# Mutating a nanobody against a Streptomyces DUF2004 domain protein

Target sequence: MLLLGTGDRVQARRLLPRLRRAVEDSAVLQQRAVEAVVHRFSTAPPTEEELTQSHADLLLDTVVVDDEREVVLHLNDSCGEHIMDGYWPAVRFDAQNQVADVTIET

Starting nanobody (VHH, 117 residues): QVQLVESGGGLVQAGGSLRLSCAASGIIVENFFMAWYRQDPGKQRALVARIDFGDGTDYDDSVKGRFTISRDNAKNTVHLQMNSLKPEDTAVYYCNAEGFLNGAQYWGQGTQVTVSS

Predicted starting complex, target first:
Amino acid sequence: MLLLGTGDRVQARRLLPRLRRAVEDSAVLQQRAVEAVVHRFSTAPPTEEELTQSHADLLLDTVVVDDEREVVLHLNDSCGEHIMDGYWPAVRFDAQNQVADVTIET
Amino acid sequence: QVQLVESGGGLVQAGGSLRLSCAASGIIVENFFMAWYRQDPGKQRALVARIDFGDGTDYDDSVKGRFTISRDNAKNTVHLQMNSLKPEDTAVYYCNAEGFLNGAQYWGQGTQVTVSS
Repeated sequence: MLLLGTGDRVQARRLLPRLRRAVEDSAVLQQRAVEAVVHRFSTAPPTEEELTQSHADLLLDTVVVDDEREVVLHLNDSCGEHIMDGYWPAVRFDAQNQVADVTIET
Repeated sequence: QVQLVESGGGLVQAGGSLRLSCAASGIIVENFFMAWYRQDPGKQRALVARIDFGDGTDYDDSVKGRFTISRDNAKNTVHLQMNSLKPEDTAVYYCNAEGFLNGAQYWGQGTQVTVSS
């Protein structure tokens, strides 16, 4: 799902370029998002097996653009067994598509 | 390798206080759901207090207002401050870490708390 973080038509036009770029880069962003989540919330360091499994199990659910520079990817669990029920990870990227923040949403 | 090591248990008079500590290695306590459980003889472990990623806390009704869970992220440690202790608080207390990913759970060895009349 693709979301703009505004109900205002003028602001939506200003955000569309960032959303388009995020869609074009989505494979790289998803890969980086999964790795950021695993490095944050697993053992320190995570195992290679855990990284491989998480790339299969954590799927891109929603792309949110609420700022002209940043984008947020919300991940979901492919079968409902790999992340805690009622929680899902979100990864915020800066204007250079580098991870700026990892959060857990409820 | 994840390890949770409890300390601070012991014998205390009713009305007294104890502070339990759980030192963690192999995980970052800030990024886990941390909890204290108790176990009475012949019963399953029961949740006493839990602290989530955003420092939200949840307590069993029998300990609200008397016990406080907290974490020290710099020391990678979780605490249970136990005030106004009662004989019915006597149990083995366990530190628990529950991971956001893959159903991971880790347990400490337990520490005995004994409250005498």

The target is a DUF2004 domain-containing protein from Streptomyces, possibly just one domain of it. Its binding site combines helix residues (V37, V38, R40, F41, E50), loop residues (T43, H82, I83, M84, Y87) and strand residues (W88, P89, I104). The starting nanobody reaches it with all three CDR loops.

All structures and binding outcomes here are computed, and none has been measured. Numbering is sequential along each chain, with no antibody scheme. Every mutation is in the binder, and each mutant is compared with the working design, meaning the best one so far.

## G99A/N102G

In CDR3, G99 grazes target M84, and N102 makes a backbone-to-backbone hydrogen bond with target H82. Adding G99A/N102G should make binding about the same, so the working design stays.

Both contacts persist, although binder G26 loses its backbone bond to target A44. The H82 bond uses only main-chain atoms, which probably explains why glycine can keep it.

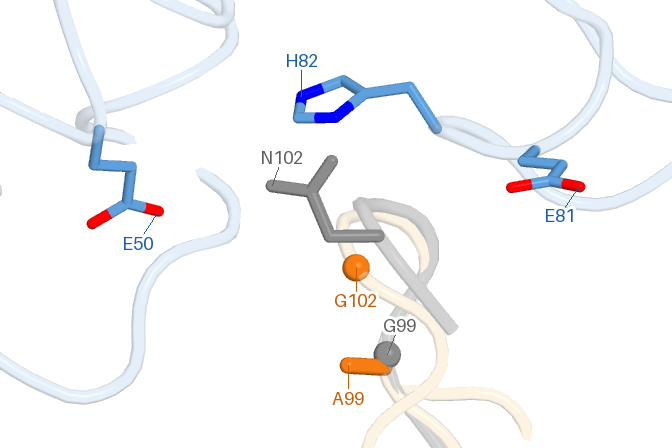
N102G and G99A near target E50, E81 and H82, with old side chains in gray, new ones in orange and target residues in blue. In every panel, a dashed line is a polar contact in that particular model; the text follows the consensus of the predictions, so the two can differ.

## I28T/F33V

In CDR1, I28 has no steady target contact, while F33 lies against target M84 and Y87. In the I28T/F33V variant, predicted recognition of the target improves, and it becomes the working design.

T28 stays clear of the target, and V33 keeps only M84. In CDR2, D52 gains a hydrogen bond to target Y87, and F53 now reaches M84. Removing the bulky ring may let CDR2 settle closer, though I28T could also contribute.

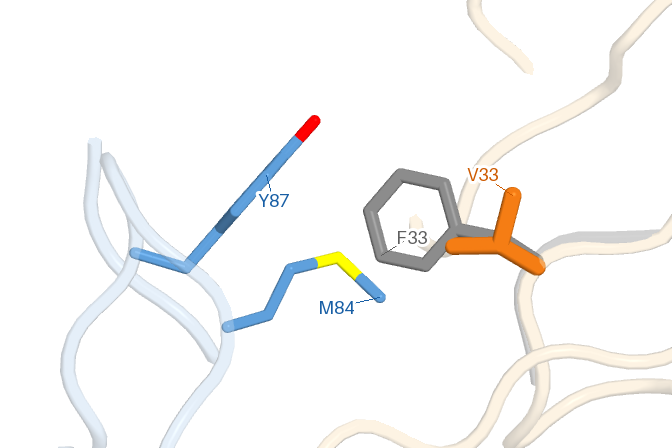
F33V beside target M84 and Y87.

## N31R/F53I

N31 hydrogen-bonds to the side chain and backbone of target R40 and rests against R40 and F41. F53 contacts target F41, M84, Y87 and I104. Bottom line on N31R/F53I: much poorer predicted binding.

No reliable bound structure emerges. Arginine would put a positive charge beside target R40, and isoleucine lacks the ring's broad face, so either could be responsible.

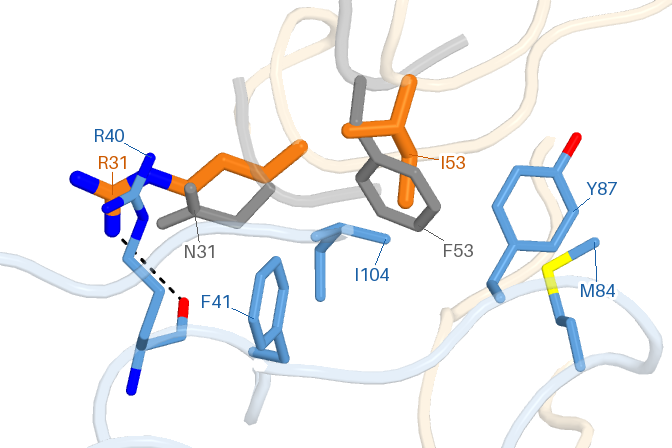
N31R and F53I with target R40, F41, M84, Y87 and I104.

## F32L/R50I/D52E

F32 now leans on target S42, binder R50 brushes target M84 and Y87, and D52 hydrogen-bonds to Y87. If F32L/R50I/D52E is applied, binding is predicted to go down.

E52 keeps the hydrogen bond, but L32 and I50 lose touch with the target. Binder I27 picks up target T43, while F53 leaves target F41 and L101 leaves target V38. Thinner hydrophobic packing is a plausible cause.

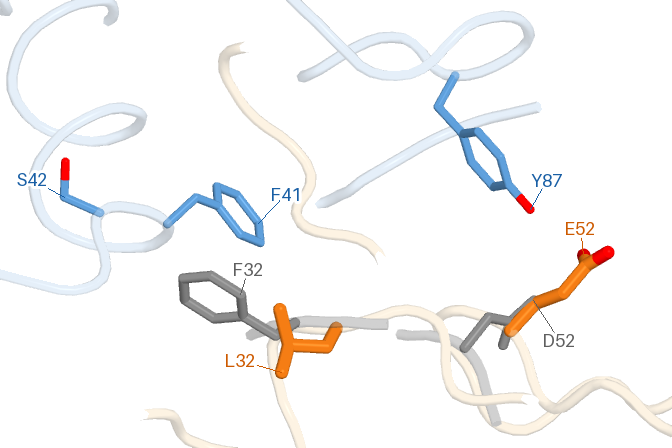
D52E and F32L with target F41, S42 and Y87.

## I27V/G99T/N102I

I27 and G99 lightly touch target T43 and M84, respectively, and N102 holds the backbone bond to target H82. I27V/G99T/N102I is expected to weaken binding.

Those contacts all survive, and binder D52 adds packing on target Y87, so contacts don't explain the drop. Threonine and isoleucine branch close to the backbone and might strain CDR3.

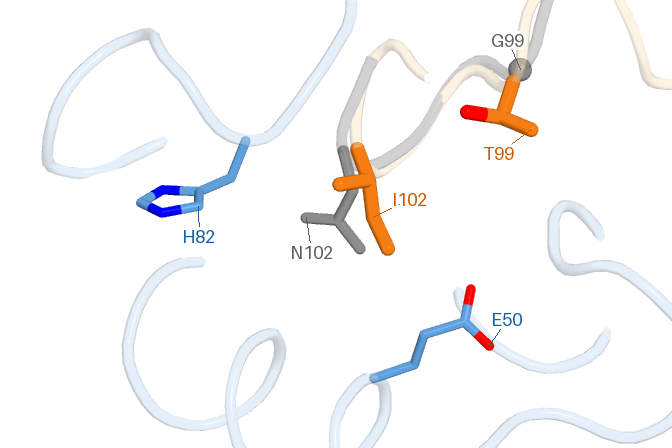
N102I and G99T near target E50 and H82.

## N31W/E98F

N31 supplies the hydrogen bonds to target R40, and E98 in CDR3 rests on target M84. Introducing N31W/E98F should lower binding to the target.

W31 still contacts target R40 and F41 but makes neither hydrogen bond, and F98 keeps M84. Binder L101 gains target V37, while F53 loses F41. Extra aromatic surface seems a poor trade for asparagine's polar contacts, although the two mutations are not tested separately.

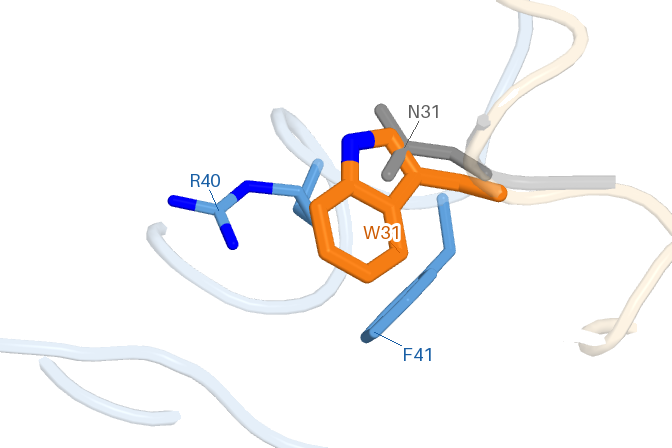
N31W against target R40 and F41.

## E30D/L101Y

E30 in CDR1 makes no lasting contact, and L101 sits on target V38 and F41. Adding E30D/L101Y should leave binding about where it is, so it is not kept.

D30 stays away from the target. Y101 extends its packing to target S42, E50 and H82 and hydrogen-bonds to target E50 and S54, while binder Y106 bonds to target T43. However, N31 loses its packing and backbone bond with target R40, and F53 loses F41. The gains and losses may cancel.

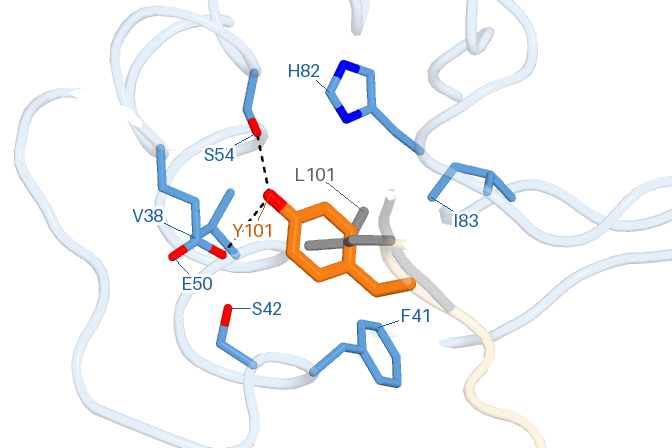
L101Y among target V38, F41, S42, E50, S54, H82 and I83.

## G99A/A104Q

G99 only skims target M84, and binder A104 in CDR3 has no steady contact. In the G99A/A104Q variant, computed recognition of the target is better, and both mutations carry forward.

Neither new residue adds a contact. Elsewhere, F32 packs against target T43 and D52 against target Y87, while F100 loses target W88. The benefit may come indirectly from loop shape. G99A brought no gain when paired with N102G, so it can't simply take the credit.

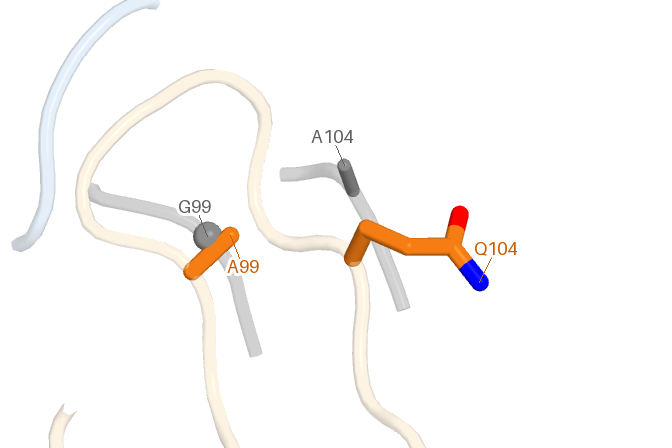
G99A and A104Q, with no target residue close enough to be drawn.

## F32V/N102G/Q104P

F32 rests on target T43, N102 bonds to the backbone of target H82, and Q104 is off the interface. Bottom line on F32V/N102G/Q104P: a large predicted loss of binding.

The modelled complex is too uncertain to read contacts from. N102G was tolerated earlier, which casts suspicion on the smaller residue at 32, on proline restricting CDR3, or on the combination.

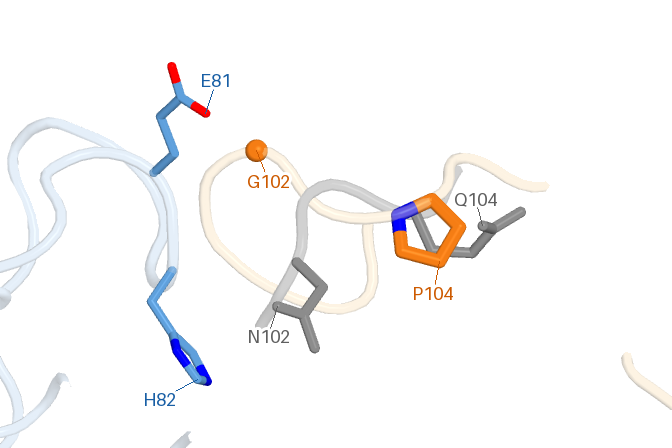
N102G and Q104P near target E81 and H82, with the mutant laid onto the earlier design's pose.

## R50G/E98T/F100L

Binder R50 now hydrogen-bonds to target Y87, and E98 touches target M84. F100 nestles among target F41, I83, Y87, P89 and I104, with a backbone bond to M84. If R50G/E98T/F100L is applied, binding is expected to fall.

T98 keeps M84, but G50 loses the Y87 bond and L100 no longer reaches target P89. Leucine probably fills this hydrophobic pocket less well than a ring, though the missing arginine could matter as much.

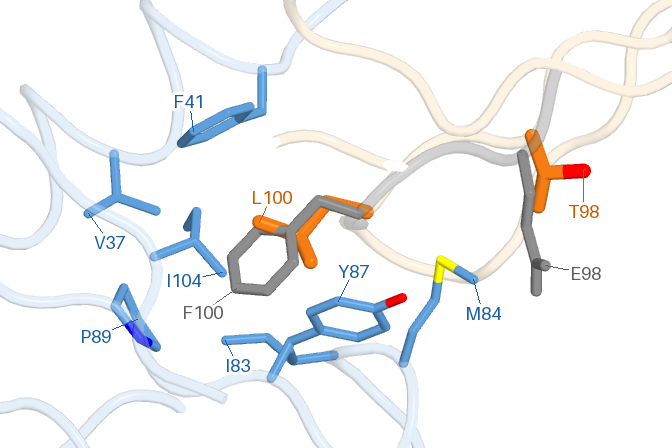
F100L and E98T with target V37, F41, I83, M84, Y87, P89 and I104.

## F100Y/L101I/N102D

F100 occupies that pocket, L101 currently contacts only target F41, and N102 bonds to the backbone of target H82. F100Y/L101I/N102D is expected to improve binding, and it becomes the working design.

Y100 keeps the ring's contacts, adds packing on target M84 and hydrogen-bonds to the backbone of target Y87. I101 covers both V38 and F41 of the target. D102 retains the H82 bond but sits near the like charge of target E50. A pocket hydrogen bond and better helix packing may outweigh that repulsion.

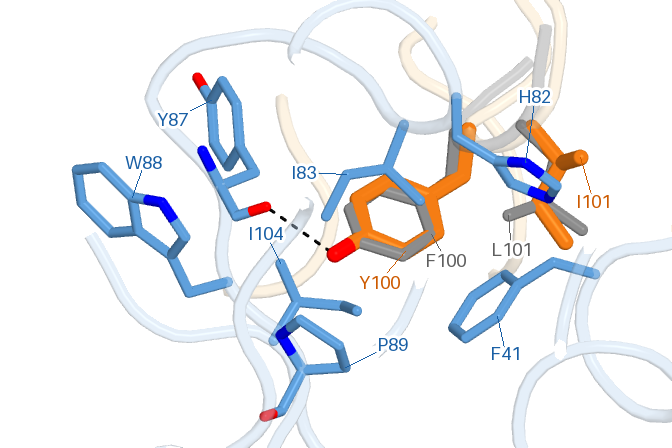
F100Y and L101I with target F41, H82, I83, Y87, W88, P89 and I104.

## D55G/Y100F/I101L

D55 in CDR2 has no steady contact, Y100 fills the pocket and bonds to target Y87, and I101 covers target V38 and F41. Introducing D55G/Y100F/I101L should sharply lower binding to the target.

F100 loses the Y87 bond and the packing on target M84. L101 keeps both helix contacts, and G55 touches nothing. Binder V2 gains target T43 and D102 moves away from target E50, but neither change makes up the loss. The missing tyrosine hydroxyl is a likely contributor.

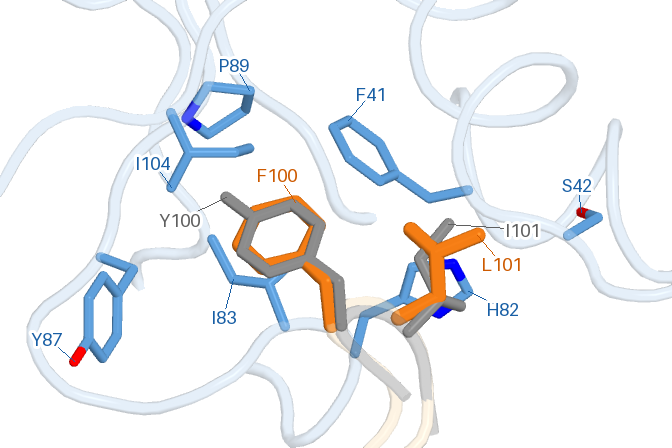
Y100F and I101L with target F41, S42, H82, I83, Y87, P89 and I104.

## Y100F/I101L

Here D55 stays, and only the pocket residue Y100 and its neighbor on the target helix, I101, change. Adding Y100F/I101L should make binding much weaker.

Again the bond to target Y87 and the packing on M84 disappear, and D102 leaves target E50. So the large drop doesn't require D55G. This mutant is also the previous working design plus N102D, which suggests that the aspartate alone did not produce the earlier gain.

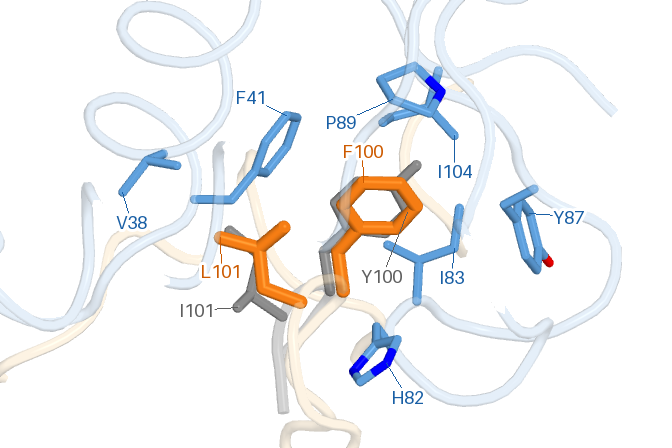
Y100F and I101L with target V38, F41, H82, I83, Y87, P89 and I104.

## Y100F/I101F

Y100 provides the hydrogen bond to the target Y87 backbone, and I101 lies on target V38 and F41. In the Y100F/I101F variant, predicted recognition is poorer than in the working design.

F100 lacks that bond and the packing on target M84, and D102 again moves off target E50. F101 spreads onto target V37, L58 and I83 as well. This wider hydrophobic contact may explain why the loss is milder than with leucine.

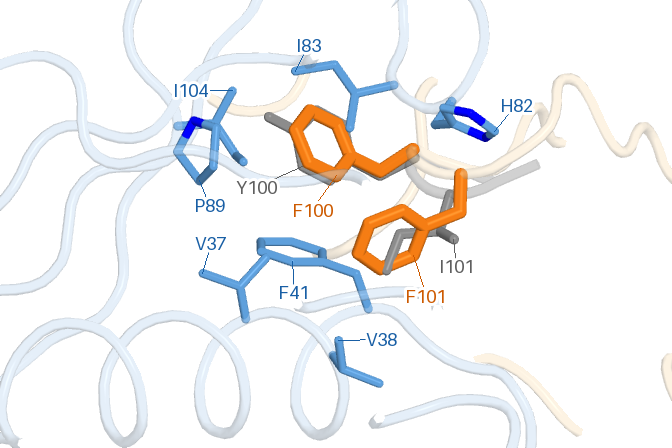
Y100F and I101F with target V37, V38, F41, H82, I83, P89 and I104.

## R50Y/D52V/Y100V

Binder R50, D52 and Y100 all hydrogen-bond to target Y87, with Y100 also filling the pocket. Bottom line on R50Y/D52V/Y100V: far poorer computed binding.

No trustworthy pose is found. The mutant replaces all these partners of Y87 at once, and valine is probably too short for the pocket, so the blame can't be divided.

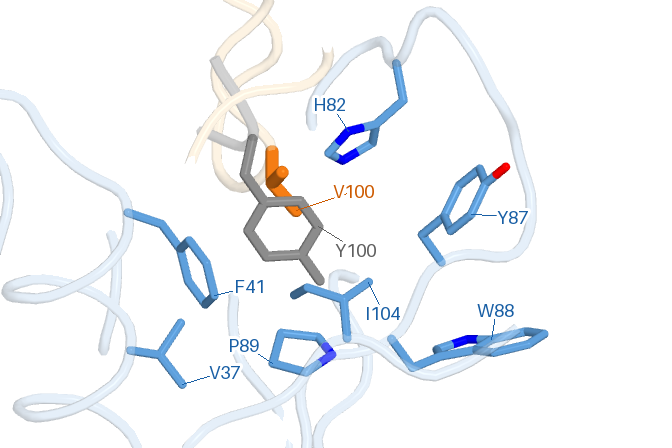
Y100V with target V37, F41, H82, Y87, W88, P89 and I104.

## A99I/D102Y

A99 just touches target M84, while D102 bonds to the backbone of target H82 and lies near target E50. If A99I/D102Y is applied, binding is predicted to drop steeply.

The binder can't be placed with confidence. As with G99T/N102I, bulkier residues flank positions 100 and 101, and they may distort the loop that presents those side chains.

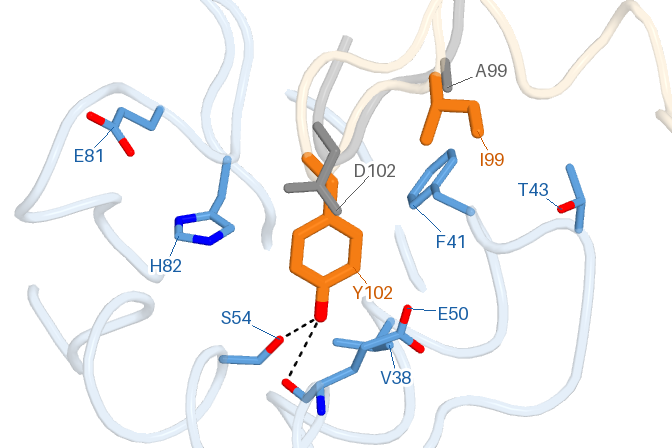
D102Y and A99I with target V38, F41, T43, E50, S54, E81 and H82.

## F32V/Y100F/I101L

F32 contacts target T43, Y100 sits in the pocket, and I101 covers target V38 and F41. F32V/Y100F/I101L is expected to weaken binding.

V32 loses contact, while binder I27 and Y106 take up target T43. L101 keeps its helix contacts. F100 retains target M84 and adds W88, yet has no hydrogen bond to Y87. The extra contacts may make this loss milder than with Y100F/I101L alone, and the missing bond is common to every Y100F mutant.

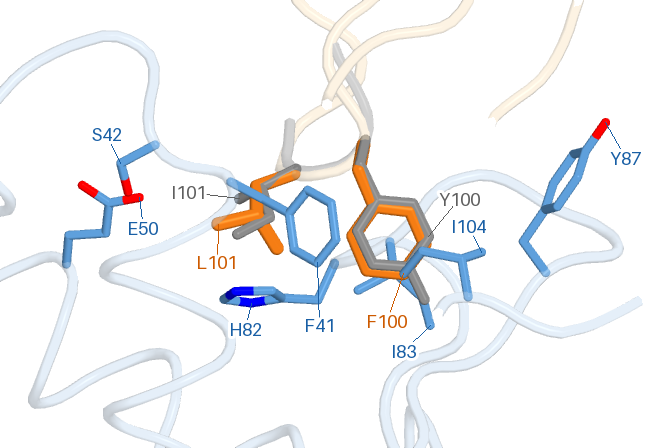
Y100F and I101L with target F41, S42, E50, H82, I83, Y87 and I104.

## E30W/N31D/Y100V

E30 now grazes target R40, N31 hydrogen-bonds to it, and Y100 fills the pocket. Introducing E30W/N31D/Y100V should greatly lower binding to the target.

There is no dependable pose to inspect. Aspartate could in principle pair with R40, but any benefit is hidden here. Both Y100V mutants fare this badly, which fits an underfilled pocket without isolating it as the cause.

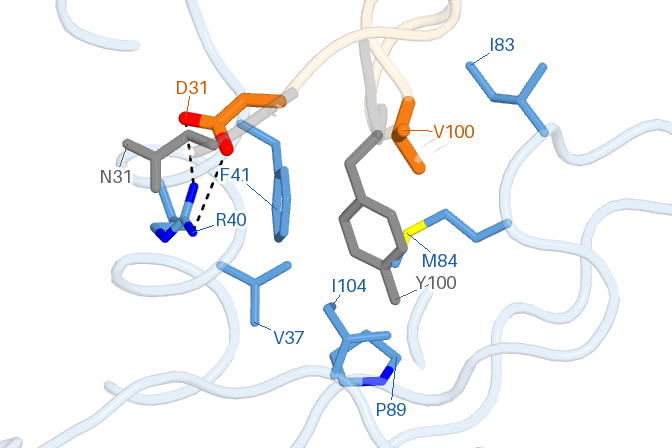
Y100V and N31D with target V37, R40, F41, I83, M84, P89 and I104.

## D102E/Y106F

D102 bonds to the backbone of target H82 near target E50, and Y106 in CDR3 brushes target T43. Adding D102E/Y106F should make little difference to binding, so the working design stays.

E102 keeps the backbone bond and avoids the close approach to E50, while F106 packs against T43. Neither apparent improvement brings a predicted gain, which suggests that the charge clash costs little.

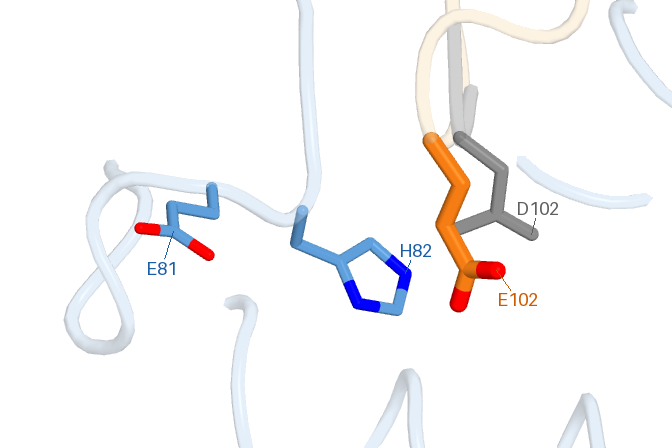
D102E near target E81 and H82.

## The best design and what the target wants

The best design comes from the F100Y/L101I/N102D mutant and also carries I28T/F33V and G99A/A104Q. Its predicted binding is far better than that of the starting nanobody, with moderate confidence in the modelled interface.

Final sequence: QVQLVESGGGLVQAGGSLRLSCAASGITVENFVMAWYRQDPGKQRALVARIDFGDGTDYDDSVKGRFTISRDNAKNTVHLQMNSLKPEDTAVYYCNAEAYIDGQQYWGQGTQVTVSS

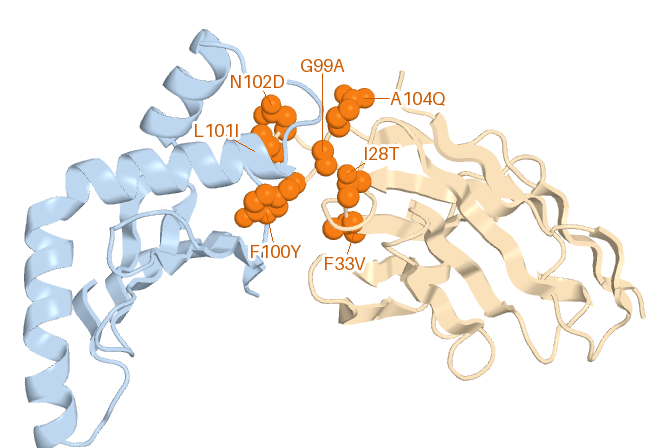
The final complex, with the target in pale blue, the binder in pale orange and side chains that differ from the start as orange spheres.

The predictions favor tyrosine at binder position 100, where its ring fills the pocket of target F41, I83, M84, Y87, P89 and I104 and its hydroxyl can reach the Y87 backbone. Position 101 wants a hydrophobic side chain over target V38 and F41, with isoleucine in the best combination. CDR3 also holds target M84 and H82 through backbone bonds. Around these anchors, the better designs have a small residue at 99 and a polar one at 102.

In the other loops, the predictions favor keeping N31 for its hydrogen bonds to target R40, R50 and D52 as polar partners for target Y87, and the rings of F32 and F53. A compact valine at 33 appears to leave CDR2 room to approach.

They disfavor aliphatic residues at 100, bulky replacements at 31, and branched or large hydrophobic residues at 99 and 102 together. Because every mutant combines several mutations, these preferences are inferences from combinations.